Reshaping a minibinder against the AbiEi antitoxin N-terminal domain-containing protein

The target is a bacterial transcriptional regulator annotated as an AbiEi antitoxin N-terminal domain-containing protein, and the sequence here may be just one domain of it. The binder is a helical miniprotein of 63 residues.

Target sequence: MNFTASSILPENLGLISYEEKNYSVNISAPERAFLECLHLAPEKLDLVECYQVMEALTTLRPKLLQSLLEQCGSIKVTRLFLYMADKAGHDWYKHLDQSKFDIGKGSRTITQGGVYVPEFQIIVPVELVTL

Starting binder: MMTLAEYASPDAPPPARAAYRLFRENPIPPDVDPDSPIGRKIERVFLRAAFRAVEETIRKQAQ

This is the structural model for those sequences.
Amino acid sequence: MNFTASSILPENLGLISYEEKNYSVNISAPERAFLECLHLAPEKLDLVECYQVMEALTTLRPKLLQSLLEQCGSIKVTRLFLYMADKAGHDWYKHLDQSKFDIGKGSRTITQGGVYVPEFQIIVPVELVTL
Amino acid sequence: MMTLAEYASPDAPPPARAAYRLFRENPIPPDVDPDSPIGRKIERVFLRAAFRAVEETIRKQAQ
């Protein structure tokens, strides 16, 4: 039984398990949990807050991220992740093979009235861009 | 949706208490102090994503 549900990610990837005789618990590992947060953004989570969390995620596992992002069903989440990871400049980001990810076509407006970021073809808050 | 305090309560179902403990100990990077300002922000942000799944899991197992 998964304590995290997501329609955009594979059901059994990036989970931490705890088992008892009468029940089991799965929670998202940090890699999966961050992607799930981006899925809720911007409506339920603020993008600047998500980025501030990204800055602290210095120890993410690139092989797990690769598998999650290759199977991610959301272009929004994939582009936001890559933008924020590139901006944060973590060492693990350099190990990702981005040619394997589905980044779709055309621009995606994440925030109305935002700033266009050409490299990732997204429109995001100016507050995020100026950090 | 249950708050973090409700999941940590001694009155919460055992799976909810286990999920809360697992979440405190694992999804936060090990080099981050969970009681620091950034640790608390990570916990709050990640728990918002996770709580919907925890509630559904508890409902299914507690039939």

The site spans the target's strands around Ile16, Tyr18 and Val25 to Ser28, a loop bearing Tyr23, and a helical face that includes Pro30, Ala33, Phe34, Glu49 and Val53. The binder meets it mainly with its second and third helices. All structures and binding effects described here are computed, and none has been tested experimentally. Each round mutates the best design so far, the reference, and is judged against it.

Round 1 is T57A, which in the model renders the binder no more or less sticky toward the target. The binder's Thr57, in the third helix, rests against the target's Met1. The variant cannot be placed with confidence, so what the alanine does is uncertain, and threonine stays.

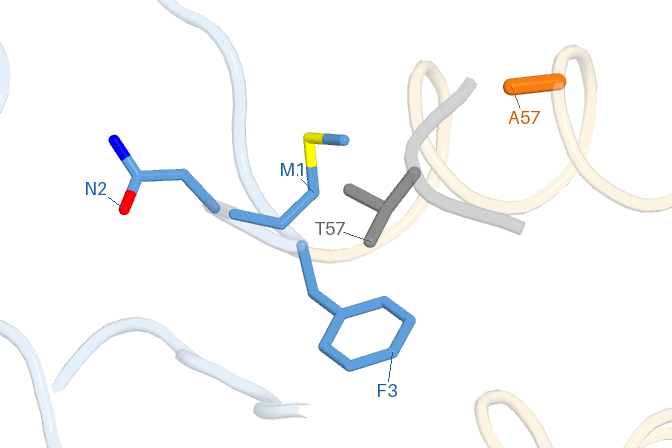
T57A near the target's Met1, Asn2 and Phe3, with the variant laid onto the earlier pose, the old side chain gray, the new one orange and target residues blue. The close-ups each come from a single predicted structure, whose polar contacts are dashed; the text goes by what most predictions agree on, which may be fewer bonds.

If I38Y is applied in round 2, predicted binding goes down. The binder's Ile38, early in the third helix, lies against the target's Ala56. A tyrosine ring may be too bulky there, but this variant also lacks a reliable pose, so that is a guess. Isoleucine is kept.

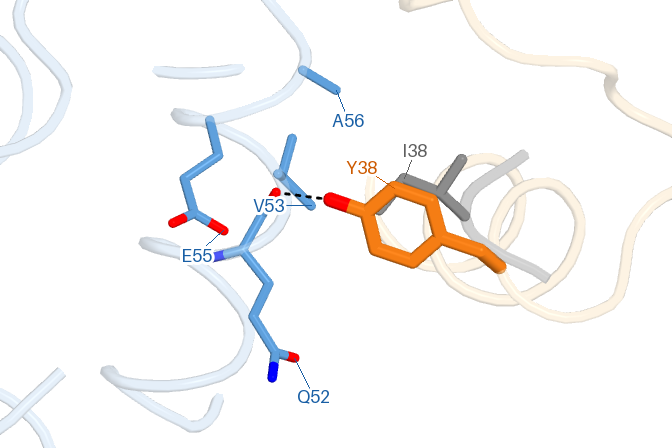
I38Y with the target's Gln52, Val53, Glu55 and Ala56.

In round 3, the F46M variant's computed affinity is higher than that of the reference. The binder's Phe46, in the third helix, sits in a hydrophobic pocket of target residues Pro30, Ala33, Phe34, Cys37, Val53 and Leu57. Methionine keeps all of these but Leu57. Elsewhere, the binder's Arg48 reaches the target's Leu40, its Phe51 reaches the target's Ile27, and its Arg52 is no longer close to the like-charged target Lys44. A flexible side chain probably lets the helix settle better than a rigid ring does. F46M is carried forward.

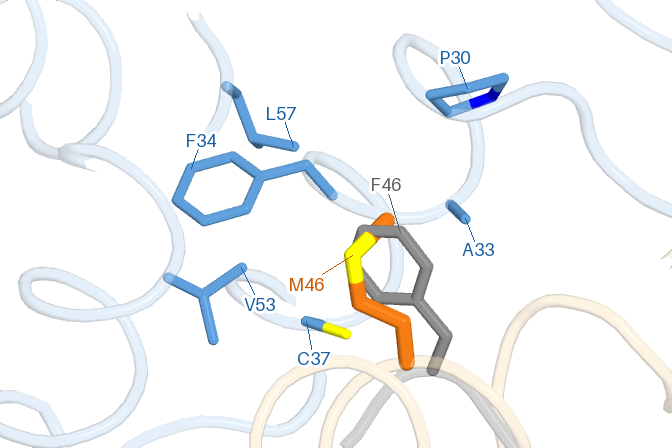
F46M among the target's Pro30, Ala33, Phe34, Cys37, Val53 and Leu57.

The P27Y mutant of round 4 is expected to bind far more avidly than the reference. The binder's Pro27, at the end of the second helix, has no consistent contact in the current reference. Tyrosine hydrogen-bonds to the backbone of the target's Ser28 and Ala29 and leans on Ala29, Pro30 and Ala33. The binder's Met46 picks up target Leu57, its Lys41 meets Val53, and its Ala49 gains a backbone hydrogen bond to Ser28, while contacts with the target's Glu36, Cys37 and Leu40 are lost. Tyrosine likely suits this spot because its ring covers small nonpolar residues while its hydroxyl can satisfy exposed backbone. P27Y joins the reference.

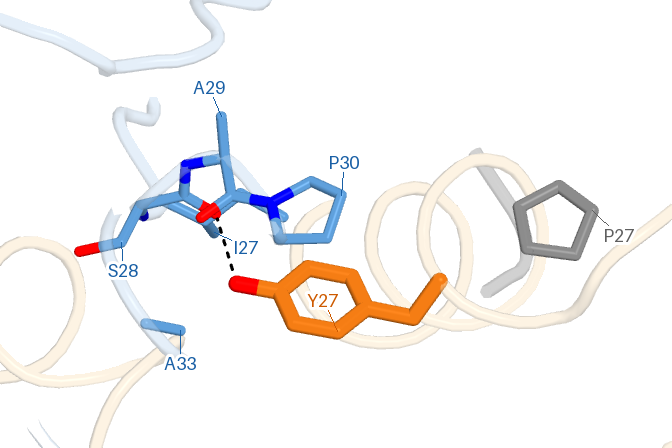
P27Y beside the target's Ile27, Ser28, Ala29, Pro30 and Ala33.

Round 5 brings K41L+A49W, which on this prediction would make binding weaker. Both sit in the binder's third helix. Lys41 hydrogen-bonds to the target's Gln52 and touches Val53; leucine touches Glu49, Gln52 and Val53 but cannot make that bond. Ala49 lies against the target's Ala33, its backbone bonded to Ser28; tryptophan gives up both for Cys37 and Leu40. The binder's Ala53 also leaves the target's Asn26. The large ring may pry the helix away, but either mutation could be responsible, and neither is kept.

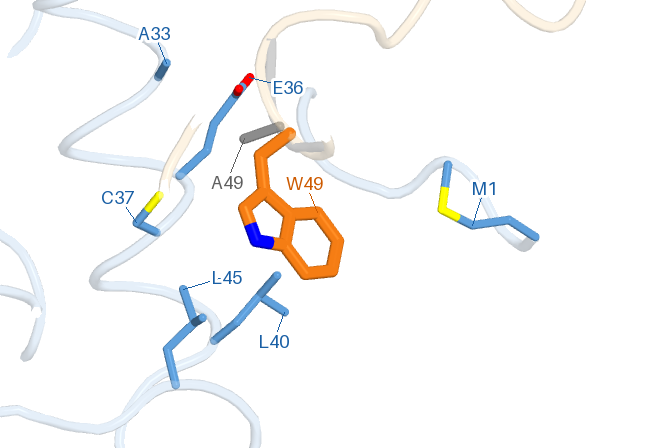
A49W with the target's Met1, Ala33, Glu36, Cys37, Leu40 and Leu45.

The expected effect of P14E, in round 6, is that binding gets neither stronger nor weaker. The binder's Pro14, at the start of the second helix, touches the target's Tyr23. Glutamate keeps that contact and adds a hydrogen bond to the tyrosine, which may be worth little where water competes for both partners. The reference is unchanged.

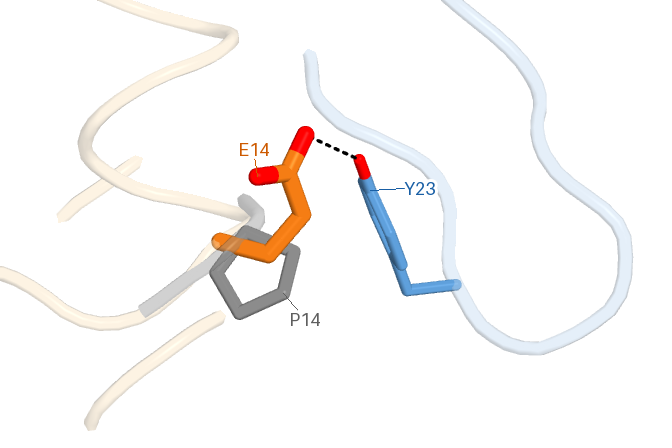
P14E next to the target's Tyr23.

Round 7 tries P15E, and the modeled binder is about as sticky as before. Proline and glutamate both rest against the target's Tyr23 from this neighboring position, and the binder's Val54 gains a contact with the target's Val25. The tyrosine seems indifferent to the swap, and Pro15 stays.

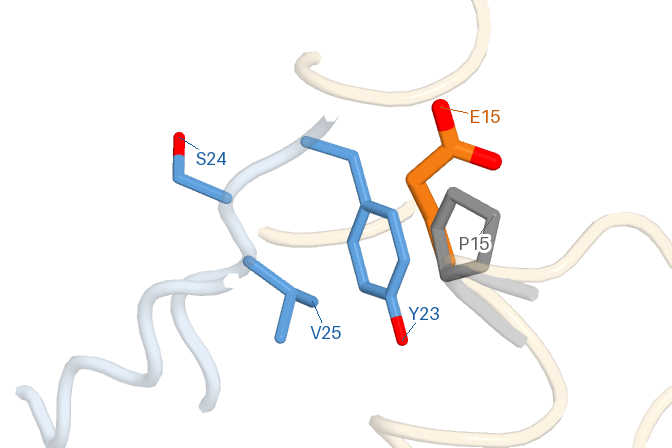
P15E with the target's Tyr23, Ser24 and Val25.

With V45A in round 8, binding is predicted to drop. The binder's Val45, next to Met46, presses against the target's Val53, whereas alanine only grazes Cys37, Leu45, Glu49 and Val53. Trimming the branched side chain probably leaves a gap in the hydrophobic contact between the helices, so valine is retained.

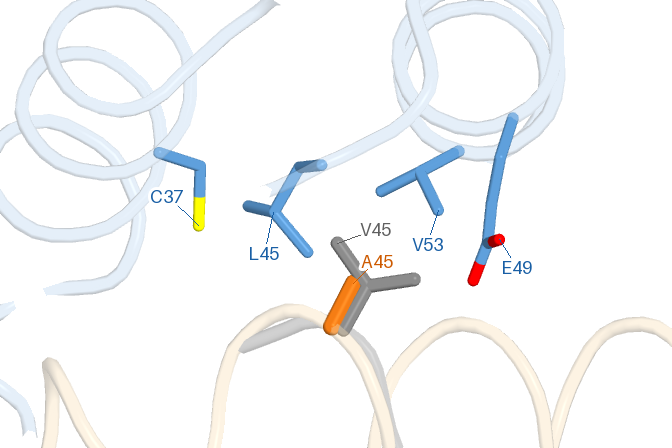
V45A facing the target's Cys37, Leu45, Glu49 and Val53.

In round 9, V54Y appears in the model to have higher affinity than the reference. The binder's Val54, further along the third helix, touches the target's Ile27 and shares a backbone-to-backbone hydrogen bond with Asn26. Tyrosine preserves the bond and moves the side-chain contact to Val25. Its broad ring plausibly covers the strand's nonpolar surface better. V54Y is carried forward.

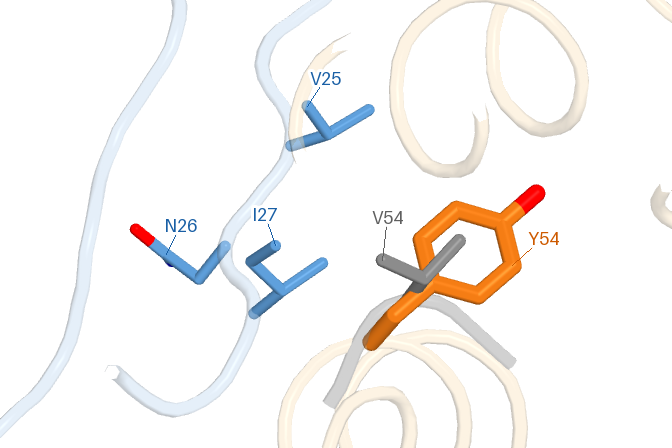
V54Y alongside the target's Val25, Asn26 and Ile27.

The A62E mutant of round 10 is expected to bind just as the reference does. Position 62 is near the binder's C-terminus, and neither alanine nor glutamate engages the target consistently. The added charge presumably faces solvent, and it is not adopted.

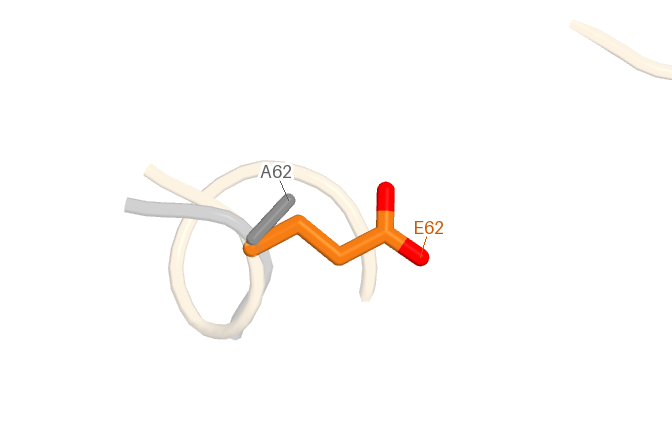
A62E, with no target residue close enough to be drawn.

Round 11 is D31R, which by this prediction would make binding no different. The binder's Asp31, in the loop between the second and third helices, hydrogen-bonded to the target's Thr58 in the starting design but now only brushes it. Arginine finds no lasting partner, so reversing the charge seems to matter little. Aspartate stays.

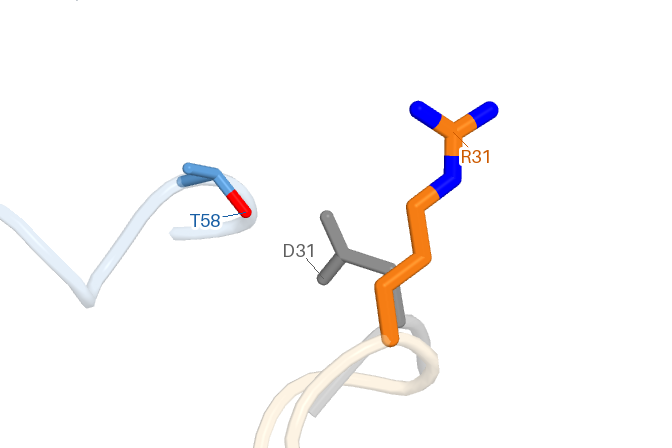
D31R near the target's Thr58.

The predicted effect of P14E+L47A, in round 12, is that binding gets stronger. As before, the binder's Glu14 adds a hydrogen bond to the target's Tyr23 while keeping the contact proline made. Position 47, in the third helix, has no persistent target contact as leucine or alanine. P14E alone was neutral on an earlier reference, which hints at a role for L47A or the combination, but L47A is not tested alone and the contacts do not explain the gain. Both mutations are carried forward.

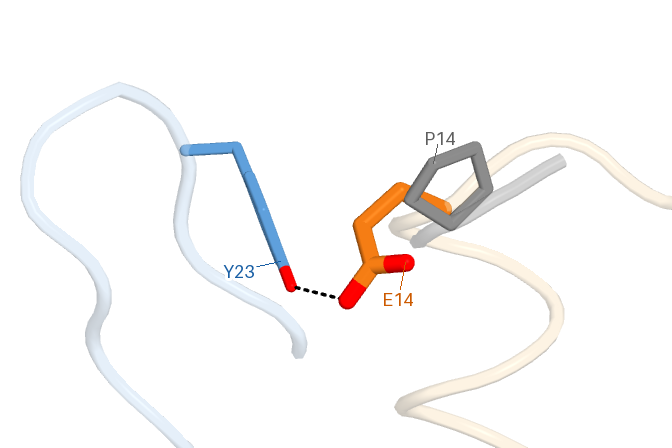
P14E, one of this round's mutations, beside the target's Tyr23.

In round 13, E14M leaves the modeled binder neither more nor less sticky. Methionine still lies against the target's Tyr23 but loses the hydrogen bond made by the binder's Glu14. As in round 6, that bond appears to count for little. Glutamate remains.

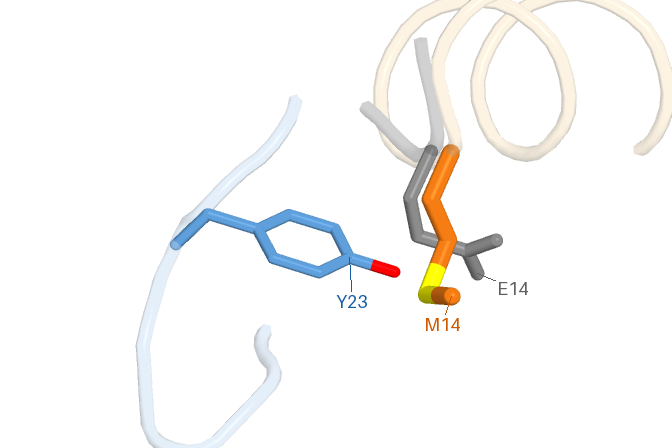
E14M against the target's Tyr23.

If R48A+Y54P is applied in round 14, computed binding goes down. The binder's Arg48 sits close to the target's Lys44, and alanine removes that like-charge pairing and touches Leu45. Proline at binder position 54 loses both the Val25 contact and the backbone bond to Asn26. The binder's Met46 also leaves target Leu57, and its Arg52 loses a salt bridge to Glu36, although Arg52 reaches Leu15 and binder Ala49 reaches Glu36. Proline, which has no amide hydrogen and distorts helices, is the natural suspect, but the mutations are not separated. Both are dropped.

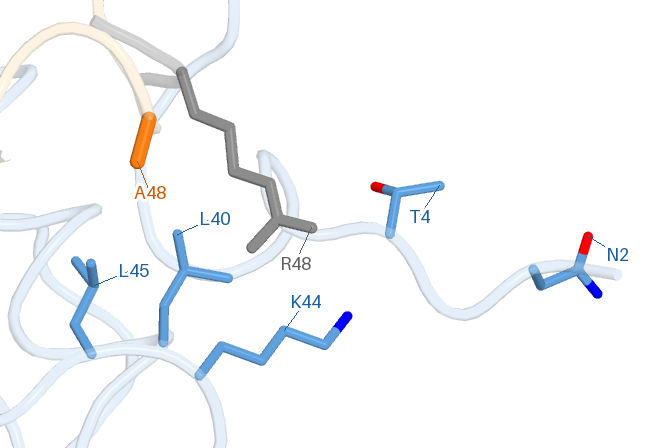
R48A with the target's Asn2, Thr4, Leu40, Lys44 and Leu45.

The predicted affinity of E14L, in round 15, is about the same as that of the reference. Leucine touches the target's Tyr23 without glutamate's hydrogen bond, and a distant salt bridge appears between the binder's Lys60 and the target's Glu11. Position 14 seems to accept polar and nonpolar side chains alike, and Glu14 stays.

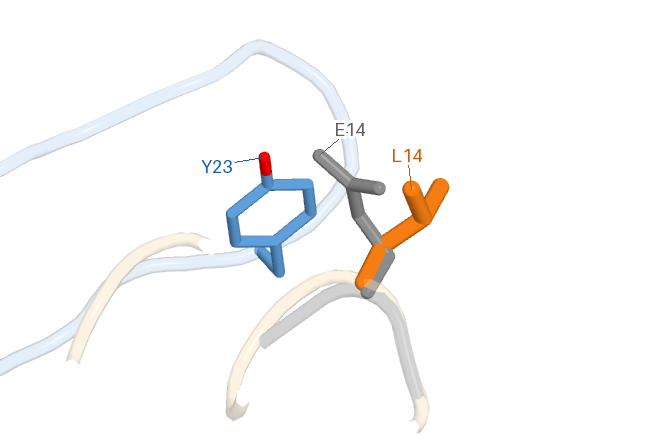
E14L next to the target's Tyr23.

The L22M mutant of round 16 should, in the model, bind much as the reference does. The binder's Leu22, in the second helix, nestles against the target's Ile16, Tyr18 and Ile27. Methionine keeps these and extends to Ser17 and Val25. Leucine may already cover the useful hydrophobic surface, and it is retained.

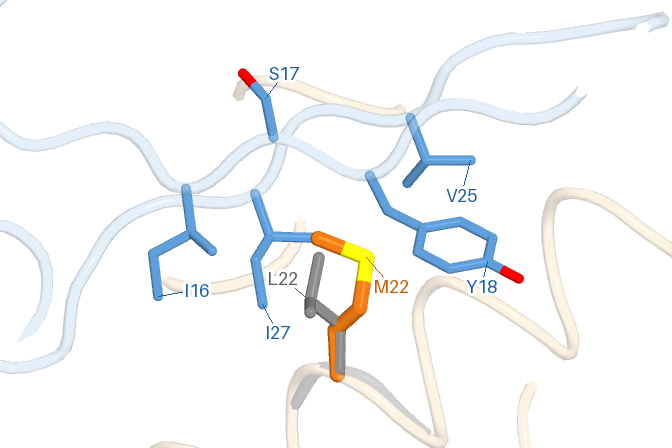
L22M over the target's Ile16, Ser17, Tyr18, Val25 and Ile27.

Round 17 makes Y54E, which on this prediction would weaken binding. Like the binder's Tyr54, glutamate touches the target's Val25 and keeps the backbone bond to Asn26, and it adds another hydrogen bond to the Asn26 backbone. The binder's Ala19 also meets Val25, and its Lys60 pairs with target Glu11. The contacts alone do not explain the loss; my reading is that a carboxylate is costly to bury against a valine and covers it less well than a ring. Tyrosine stays.

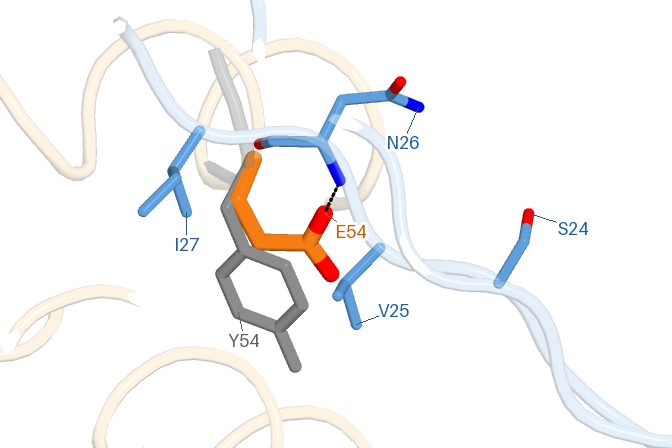
Y54E with the target's Ser24, Val25, Asn26 and Ile27.

The expected effect of R59F, in round 18, is no change in binding. The binder's Arg59, late in the third helix, has no regular partner, while phenylalanine meets the target's Phe3. The binder's Met1 and Glu56 also touch Phe3, and its Lys60 again pairs with target Glu11. The target's N-terminal stretch may be too mobile to reward such contacts, and R59F is not adopted.

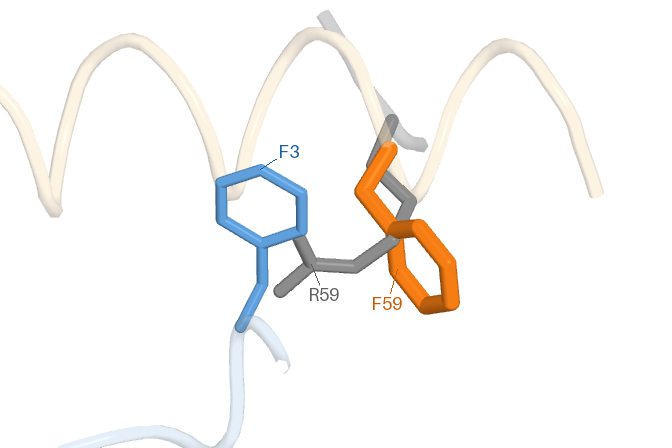
R59F beside the target's Phe3.

The best design overall is the one from round 12, carrying P14E+P27Y+F46M+L47A+V54Y. It is predicted to bind far better than the starting design, and its interface is modeled with confidence.

Final binder: MMTLAEYASPDAPEPARAAYRLFRENYIPPDVDPDSPIGRKIERVMARAAFRAYEETIRKQAQ

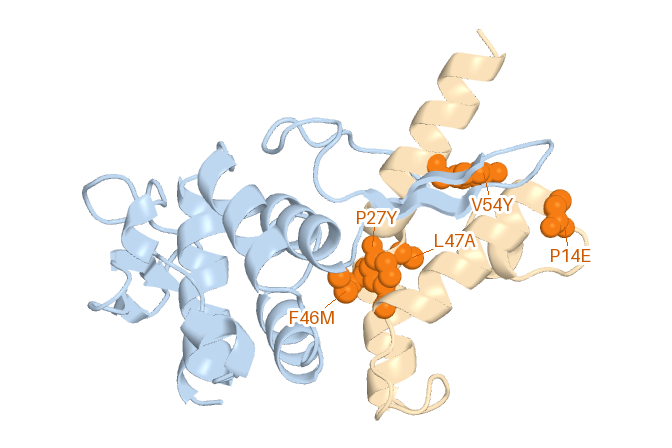
The final complex, with the target pale blue, the binder pale orange and the side chains that differ from the start as orange spheres.

The predictions favor a binder that fills the target's hydrophobic helical face and hydrogen-bonds to the adjoining backbone. Tyrosine at binder position 27, against target Ser28 to Ala33, gives the largest predicted gain. Position 46 prefers flexible methionine to phenylalanine in the pocket around target Phe34, and position 45 prefers valine to alanine against target Val53. At position 54, tyrosine over target Val25 does better than valine or glutamate. Position 22 takes leucine or methionine on the strands.

The predictions also favor keeping the binder's Ile38, its Lys41 and small Ala49, and its Arg48, with the caveat that the first rests on an uncertain pose and the rest on paired mutations. Ala47 comes with a gain that remains unexplained. The changes to avoid are shrinking position 45, putting glutamate or probably proline at 54, and possibly adding bulky rings at 38 or 49. Single changes at binder positions 14, 15, 31, 57, 59 and 62 make little predicted difference, even where they add a hydrogen bond or a new contact.